The binder covers a surface where helices meet β-strands on a DUF1330 domain-containing protein from Pseudomonadota. Leucine, isoleucine and phenylalanine side chains form a hydrophobic patch there, bordered by exposed backbone, loops and a few charged groups.

Target sequence: MNNPALFVAEFEISDAEGMTPYLTQIGATLEPFGGRLVSLDHNVVSLEGDTVKGGMAVIAFDDMEKAQAWYHSAAYQAIIPIRQKAARTRAYIIDGLAQ

Starting binder, a 75-residue minibinder: SEEELYREVFFLLAQSAFIEELKHEARERGLPPFTDEEIERVEAAFKRFWEELGGDNHKVNARADELIEKILRER

Backbone model:
């Protein structure tokens, strides 16, 4: 197992119907980079610090280069405005541990 | 309701991810691309699968490979 990378998104949906074009297209943007949805949760248990409001998604990639290439790809960049209009988001990429 | 809203978003995201994984696996096996009509049937199959598992993302993720194998075998 390589050192995976994890794209983590916290999102508070304000327009669920507006999210649909993003949701139907995001899979195709992930496939060339090997992105895999590994967690999806809207009942996040907040323990310490600021409360996570809304949902979280985690997408794994084989490495940091793949994750960043995906995020900056023309295909994904084209659908980011759809997500940003329909949801308030905070997203980041972290290193995973080799398994 | 808020619960229903997030369930719908999560279903669509999971379905999109599943379809792309299925397409990837088909290409790896040298199978032809799916037609639009075939994709519609896959979408319906995934929806039934999701509903049978109670919309539980953990159960869906754990068993998604079973559905992929079934679809590819029956194609």
């Amino acid at each position: 197992m390589n050192n995976p990378a994890l794209f983590v998104a916290e999102f508070e949906i304000s327009d669920a119907e507006g999210m649909t074009p993003y949701l139907t297209q995001i899979g195709a943007t992930l496939e060339p980079f090997g992105g895999r949805l590994v967690s999806l949760d809207h009942n996040v248990v907040s323990l310490e610090g600021d409360t996570v409001k809304g949902g979280m998604a985690v997408i794994a990639f084989d490495d940091m280069e793949k994750a960043q290439a995906w995020y900056h790809s023309a295909a994904y960049q084209a659908i980011i405005p759809i997500r940003q209009k329909a949801a308030r988001t905070r997203a980041y990429i972290i290193d995973g541990l080799a398994q | 309701s808020e619960e229903e809203l997030y369930r719908e978003v999560f279903f669509l995201l999971a379905q999109s991810a599943f379809i792309e994984e299925l397409k990837h696996e088909a290409r790896e096996r040298g199978l032809p691309p799916f037609t639009d009509e075939e994709i519609e049937r896959v979408e319906a199959a995934f929806k039934r699968f999701w509903e049978e598992l109670g919309g539980d993302n953990h159960k869906v993720n754990a068993r998604a490979d079973e559905l992929i194998e079934k679809i590819l075998r029956e194609r």

The binder initially engages this surface through its first helix. The structures are computed rather than measured, so every effect on binding is a prediction too. Each trial mutates the incumbent, the best binder so far.

## Trial 1: p.Glu20Asn

Binder Glu20, in helix 1, lies against target Gly27, Ala28 and Glu31. With p.Glu20Asn, predicted affinity stays put, and the incumbent remains. Asparagine hydrogen-bonds to the backbone of target Gly27 but gives up the other contacts, perhaps an even exchange.

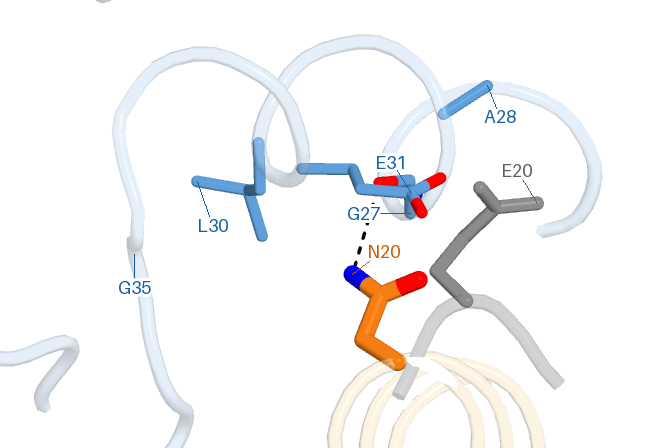
The p.Glu20Asn site, with the old side chain gray, the new one orange and target residues, including Gly27, Ala28 and Glu31, blue. Dashes in these pictures mark polar contacts in a single prediction; only those that persist from model to model count as bonds in the text.

## Trial 2: p.Ala17Gly

Binder Ala17 rests its methyl group on target Leu37. Modelled affinity after p.Ala17Gly stands below the incumbent's. The variant cannot be placed reliably, but glycine plausibly costs both a hydrophobic contact and some helix stability.

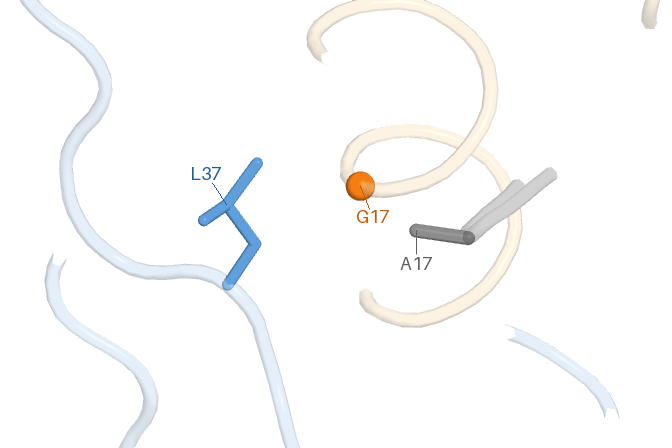
Mutation p.Ala17Gly beside target Leu37.

## Trial 3: p.Tyr6Thr and p.Phe10Tyr

Binder Tyr6 contacts target Phe11, Ile13, His42 and Gly54, and hydrogen-bonds to that isoleucine's backbone. A turn along, binder Phe10 meets target Phe11, Leu40, Asp41 and His42. Together, p.Tyr6Thr and p.Phe10Tyr are predicted to be affinity-reducing. No dependable pose emerges. Threonine may be too short, or the added hydroxyl at position 10 awkward to bury; the pair does not separate these effects.

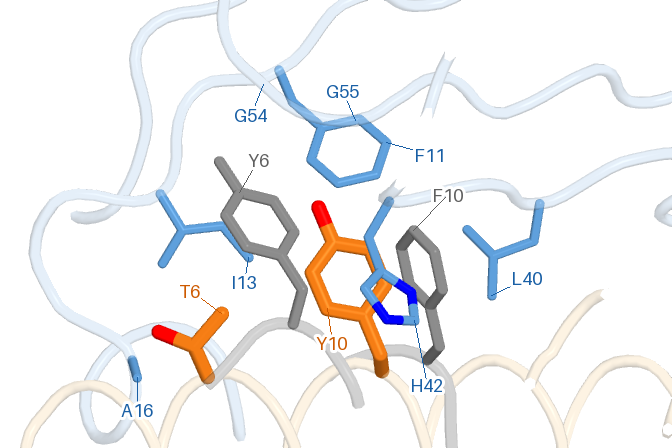
Mutations p.Tyr6Thr and p.Phe10Tyr among target Phe11, Ile13, Leu40 and His42.

## Trial 4: p.Phe10Leu

Here only binder Phe10 changes, losing the ring that meets target Phe11 and Leu40. Swapping in p.Phe10Leu is expected to leave a weaker binder. Its placement is uncertain, though a shorter, branched side chain may fit this site poorly.

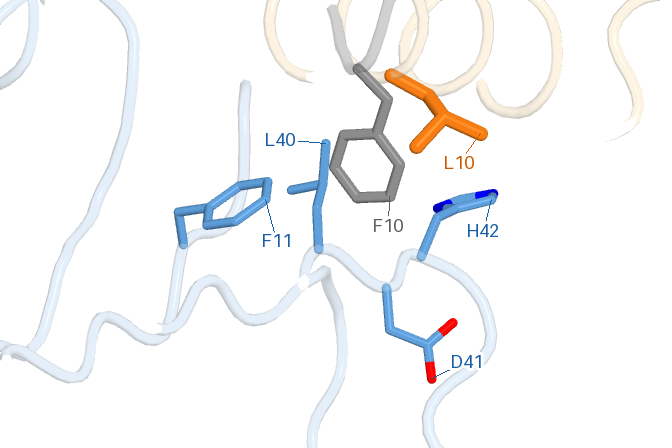
Mutation p.Phe10Leu with target Phe11, Leu40, Asp41 and His42.

## Trial 5: p.Phe10Trp

Tryptophan enlarges the same binder ring, beside target Phe11, Leu40 and His42. Against the incumbent, p.Phe10Trp is predicted to make a poorer binder. The indole may crowd the site, although there is no trustworthy pose to confirm it.

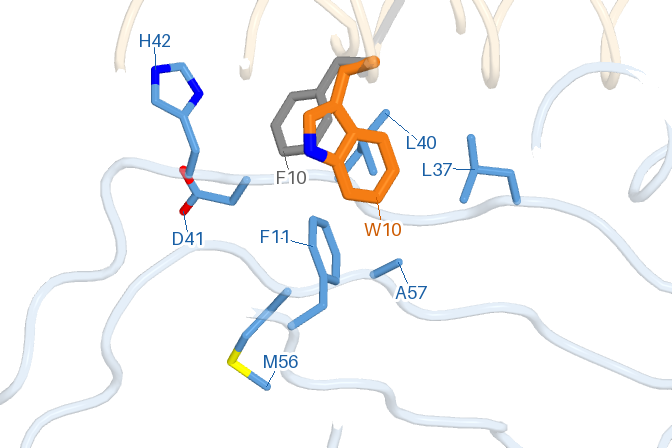
Mutation p.Phe10Trp laid onto the earlier design's pose, near target Phe11, Leu37, Leu40 and His42.

## Trial 6: p.Phe10Leu and p.Ala14Leu

Binder Phe10 sits against target Phe11 and Leu40, while binder Ala14 only grazes target Leu37. With p.Phe10Leu and p.Ala14Leu, computed affinity decreases. The binding geometry is unresolved; extra bulk a turn away apparently fails to make up for leucine at position 10.

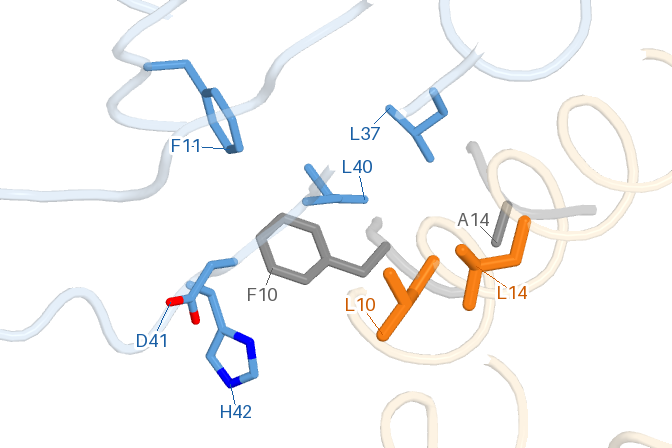
Mutations p.Phe10Leu and p.Ala14Leu near target Phe11, Leu37 and Leu40.

## Trial 7: p.Leu12Glu and p.Gln15Leu

Binder Leu12 covers target Thr20 and Leu23, whereas binder Gln15 has no regular partner. Predicted affinity after p.Leu12Glu and p.Gln15Leu stands below that of the incumbent, still the starting design. A carboxylate beside target Leu23 could be costly to desolvate, but with paired mutations and an uncertain pose, neither can be blamed alone.

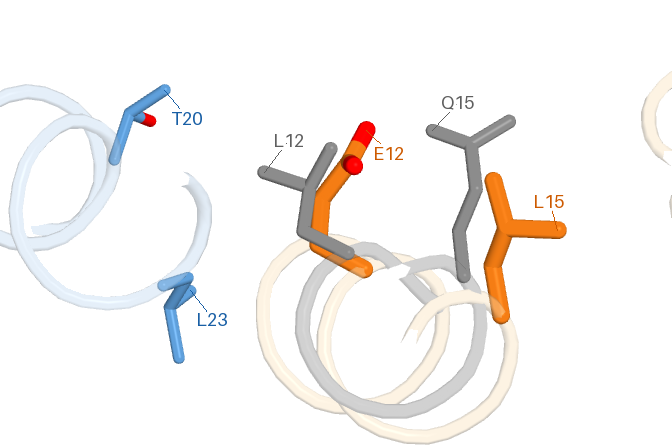
Mutations p.Leu12Glu and p.Gln15Leu with target Thr20 and Leu23.

## Trial 8: p.Asn61Ile

Binder Asn61, in helix 3, just brushes target Val38. The prediction for p.Asn61Ile is strongly affinity-enhancing, and the variant becomes the incumbent. Isoleucine settles against target Leu37 and Leu40, probably burying these strand leucines as a polar amide could not.

Helix 1 adjusts too. Binder Tyr6 gains target Gly55, binder Leu13 exchanges target Leu40 for Ile26, and binder Ser16 adds a hydrogen bond to the backbone of target Thr24.

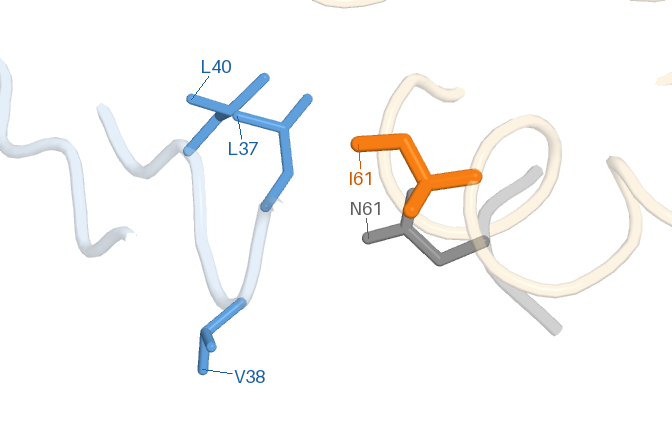
Mutation p.Asn61Ile with target Leu37, Val38 and Leu40.

## Trial 9: p.Glu20Gly

Binder Glu20 still lies against target Gly27, Ala28 and Glu31. Swapping in p.Glu20Gly is predicted to give a stronger binder, and it is carried forward. Glycine only skims target Gly27 and Glu31, but binder Lys23 now reaches that glutamate. Binder His24 moves its hydrogen bond from the glutamate's side chain to its backbone and also meets target Gly34.

Asparagine removed the charge without benefit in the starting design, so the likelier explanation is that losing bulk lets neighbouring residues seat better.

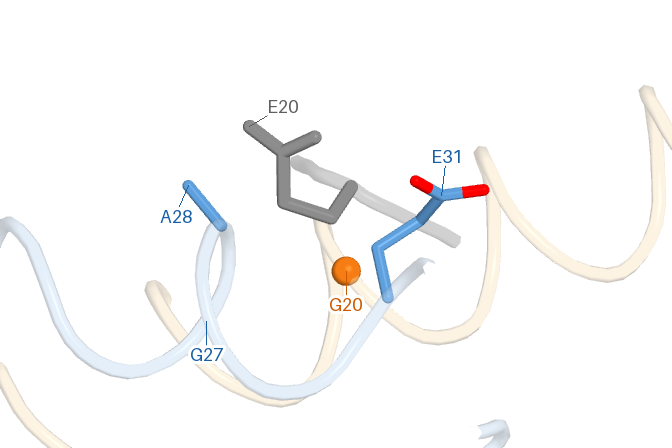
Mutation p.Glu20Gly opposite target Gly27, Ala28 and Glu31.

## Trial 10: p.His58Gln

Binder His58, in helix 3, has no persistent contact with the target. Against the incumbent, p.His58Gln is predicted to leave binding unchanged, and it is not kept. Glutamine hydrogen-bonds to target Ser39 and the backbone of target Leu40, but binder Asn57 loses that leucine, possibly cancelling any gain.

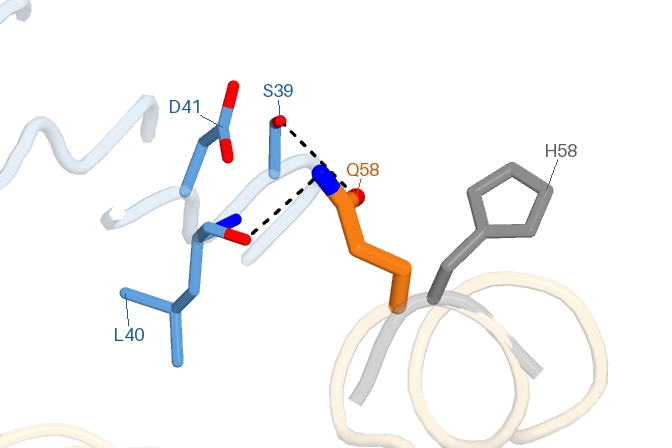
Mutation p.His58Gln near target Ser39, Leu40 and Asp41.

## Trial 11: p.Glu66Arg

Binder Glu66 lies off the interface in helix 3. With p.Glu66Arg, affinity is expected to stay put, and the incumbent holds. Arginine finds no partner either, so the charge reversal is probably too remote to matter.

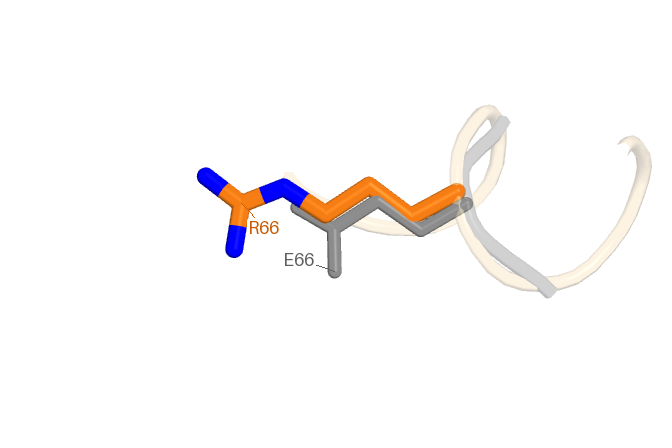
Mutation p.Glu66Arg, with no target residue close enough to draw.

## Trial 12: p.Asn57Ala and p.Ala64Lys

In helix 3, binder Asn57 leans on target Leu40, while binder Ala64 makes no lasting contact. Modelled affinity after p.Asn57Ala and p.Ala64Lys stands above the incumbent's, and both are adopted. Alanine keeps the leucine contact, and lysine hydrogen-bonds to the backbone of target Leu37. A methyl may suit the leucine better than an amide, and lysine has the reach to find a strand carbonyl, but either mutation or both could be responsible.

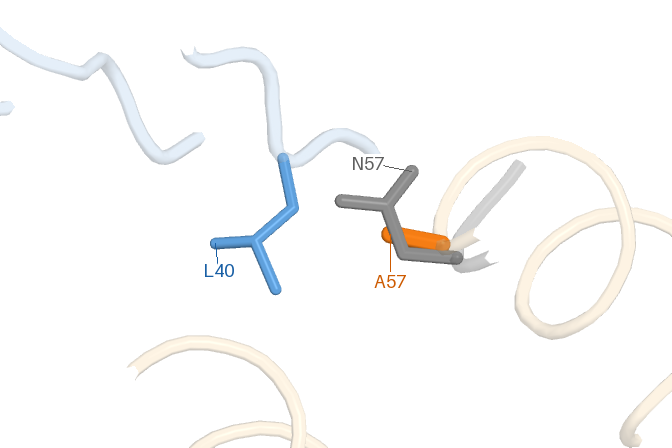
Mutation p.Asn57Ala beside target Leu40.

## Trial 13: p.Glu2Asp

Binder Glu2 touches target His42, a loop residue. The prediction for p.Glu2Asp is affinity-neutral, so glutamate stays. The shorter aspartate loses the contact, suggesting that it contributes little.

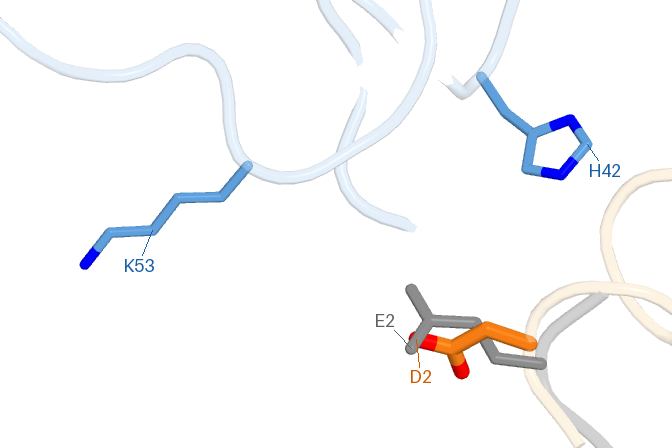
Mutation p.Glu2Asp near target His42 and Lys53.

## Trial 14: p.Arg27Tyr

Binder Arg27 forms a salt bridge with target Glu31. Swapping in p.Arg27Tyr is expected to leave an equally good binder, and the incumbent stands. Tyrosine makes no stable contact. A peripheral salt bridge competes with water, which may explain why this one is dispensable.

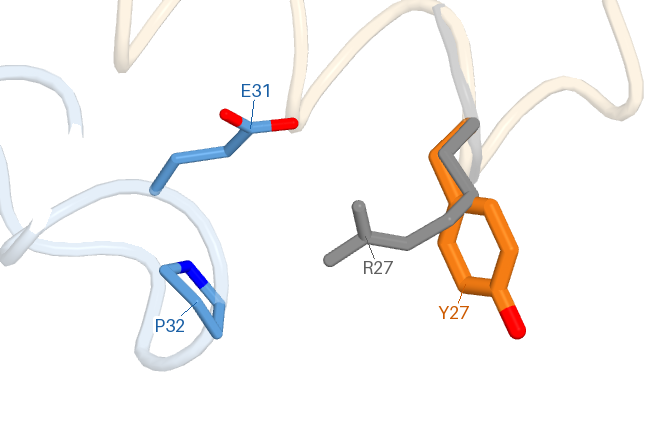
Mutation p.Arg27Tyr near target Glu31 and Pro32.

## Trial 15: p.His24Phe and p.His58Asn

Binder His24 lies on target Glu31 and Gly34, hydrogen-bonding to the former's backbone; binder His58 now grazes target Leu40 and Asp41. Against the incumbent, p.His24Phe with p.His58Asn is predicted to leave binding unchanged, and neither is retained. Phenylalanine preserves the packing without the hydrogen bond, while asparagine gains one to the backbone of target Leu40. The effects may cancel, or both be small.

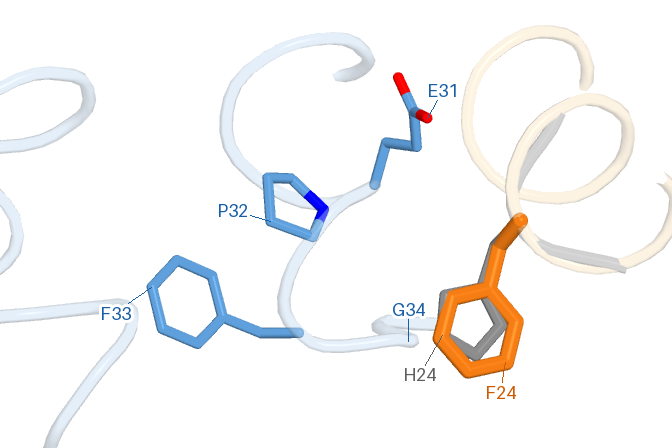
Mutation p.His24Phe with target Glu31, Pro32, Phe33 and Gly34.

## Trial 16: p.Glu3His

Binder Glu3 hydrogen-bonds to target His42. With p.Glu3His, computed affinity holds steady, and the mutation is set aside. The new histidine makes only glancing contact with its target counterpart, so this bond at the helix tip seems to add little.

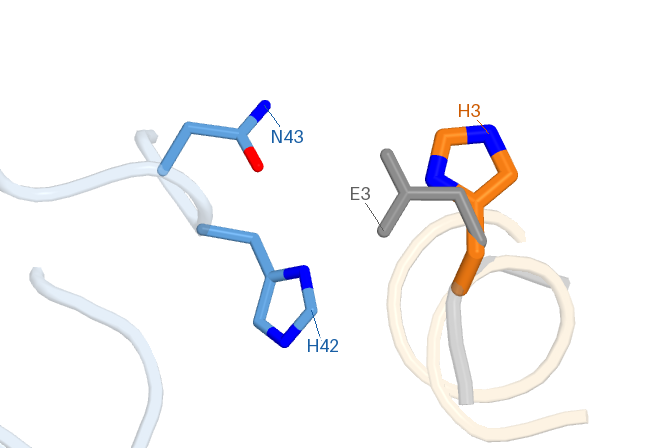
Mutation p.Glu3His beside target His42 and Asn43.

## Trial 17: p.Phe10Met

Binder Phe10 still contacts target Phe11, Leu40, Asp41 and His42. Predicted affinity after p.Phe10Met stands level with the incumbent's, and phenylalanine stays. Methionine loses target Phe11 but keeps the rest. Its flexible, unbranched chain may adapt where leucine and tryptophan could not. However, those were tried in the starting design, and the present interface may simply be more forgiving.

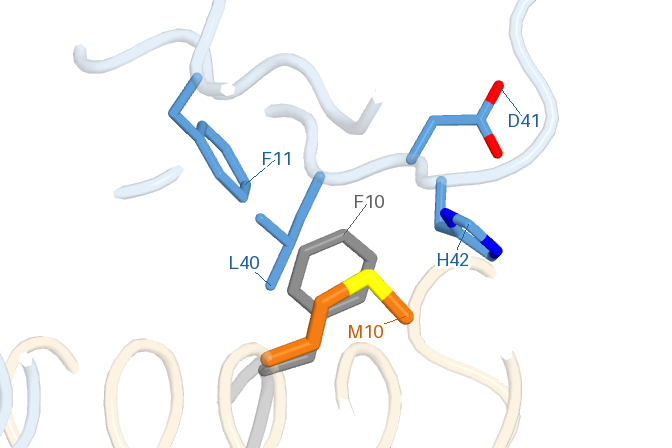
Mutation p.Phe10Met among target Phe11, Leu40, Asp41 and His42.

## Trial 18: p.His24Arg

Binder His24, against target Glu31 and Gly34, now changes alone. The prediction for p.His24Arg is affinity-neutral, leaving the incumbent in place. Arginine keeps those contacts and adds a hydrogen bond to the backbone of target Pro32. Binder Leu13 shifts from target Ile26 to Leu37, binder Glu21 bonds to the backbone of target Leu37, and binder Lys23 loses target Glu31. This looks like a redistribution of contacts with no net benefit.

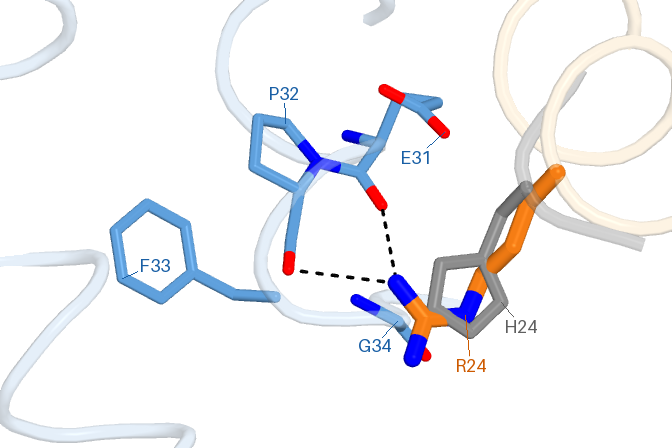
Mutation p.His24Arg with target Glu31, Pro32, Phe33 and Gly34.

## Trial 19: p.Ile61Val

Binder Ile61 now spans target Leu37, Val38, Ser39 and Leu40. Swapping in p.Ile61Val is predicted to leave an equally good binder, so isoleucine remains. Valine reaches only target Leu37 and Val38, suggesting that a smaller β-branched hydrophobe covers enough of the strand.

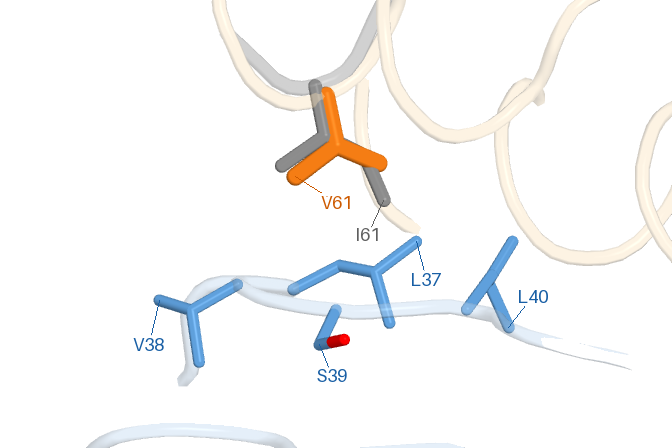
Mutation p.Ile61Val along target Leu37, Val38, Ser39 and Leu40.

## The best design and what the target wants

The best design is the incumbent from trial 12, carrying p.Glu20Gly, p.Asn57Ala, p.Asn61Ile and p.Ala64Lys. Its predicted binding is far better than the starting design's, and its interface is modelled with confidence.

Final sequence: SEEELYREVFFLLAQSAFIGELKHEARERGLPPFTDEEIERVEAAFKRFWEELGGDAHKVIARKDELIEKILRER

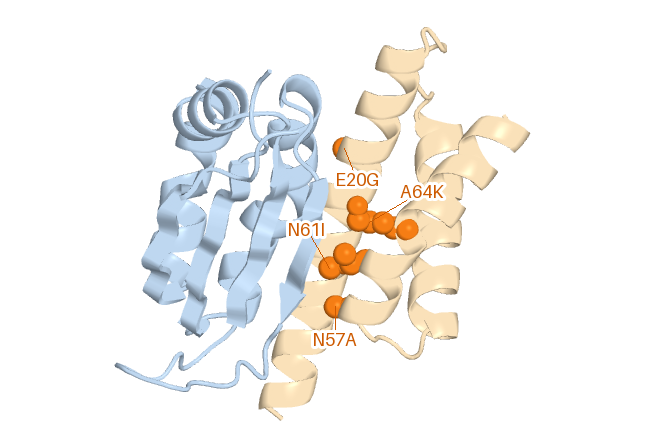
The whole final complex, with the target pale blue, the binder pale orange and side chains that differ from the start as orange spheres.

The predictions favor a hydrophobic face on helix 1. Binder Tyr6 and Phe10 cover the area around target Phe11 and His42, binder Val9, Leu12 and Leu13 gather around target Leu23, and binder Ala17 meets target Leu37. Methionine also serves at position 10 in the final design. Opposite target Gly27, small residues appear to suit: binder Ser16 bonds to backbone, and glycine is preferred at position 20.

On helix 3, they favor a β-branched hydrophobe at position 61, isoleucine or valine, over the target strand bearing Leu37 and Leu40. Alanine at 57 and lysine at 64 are favored as a pair.

Polar contacts at the rim, from binder positions 2, 3, 24, 27 and 58, can be lost or exchanged with little predicted effect. The models argue against asparagine at 61 and, at least in the starting design, against glycine at 17, leucine or tryptophan at 10, threonine at 6 combined with tyrosine at 10, and glutamate at 12 combined with leucine at 15.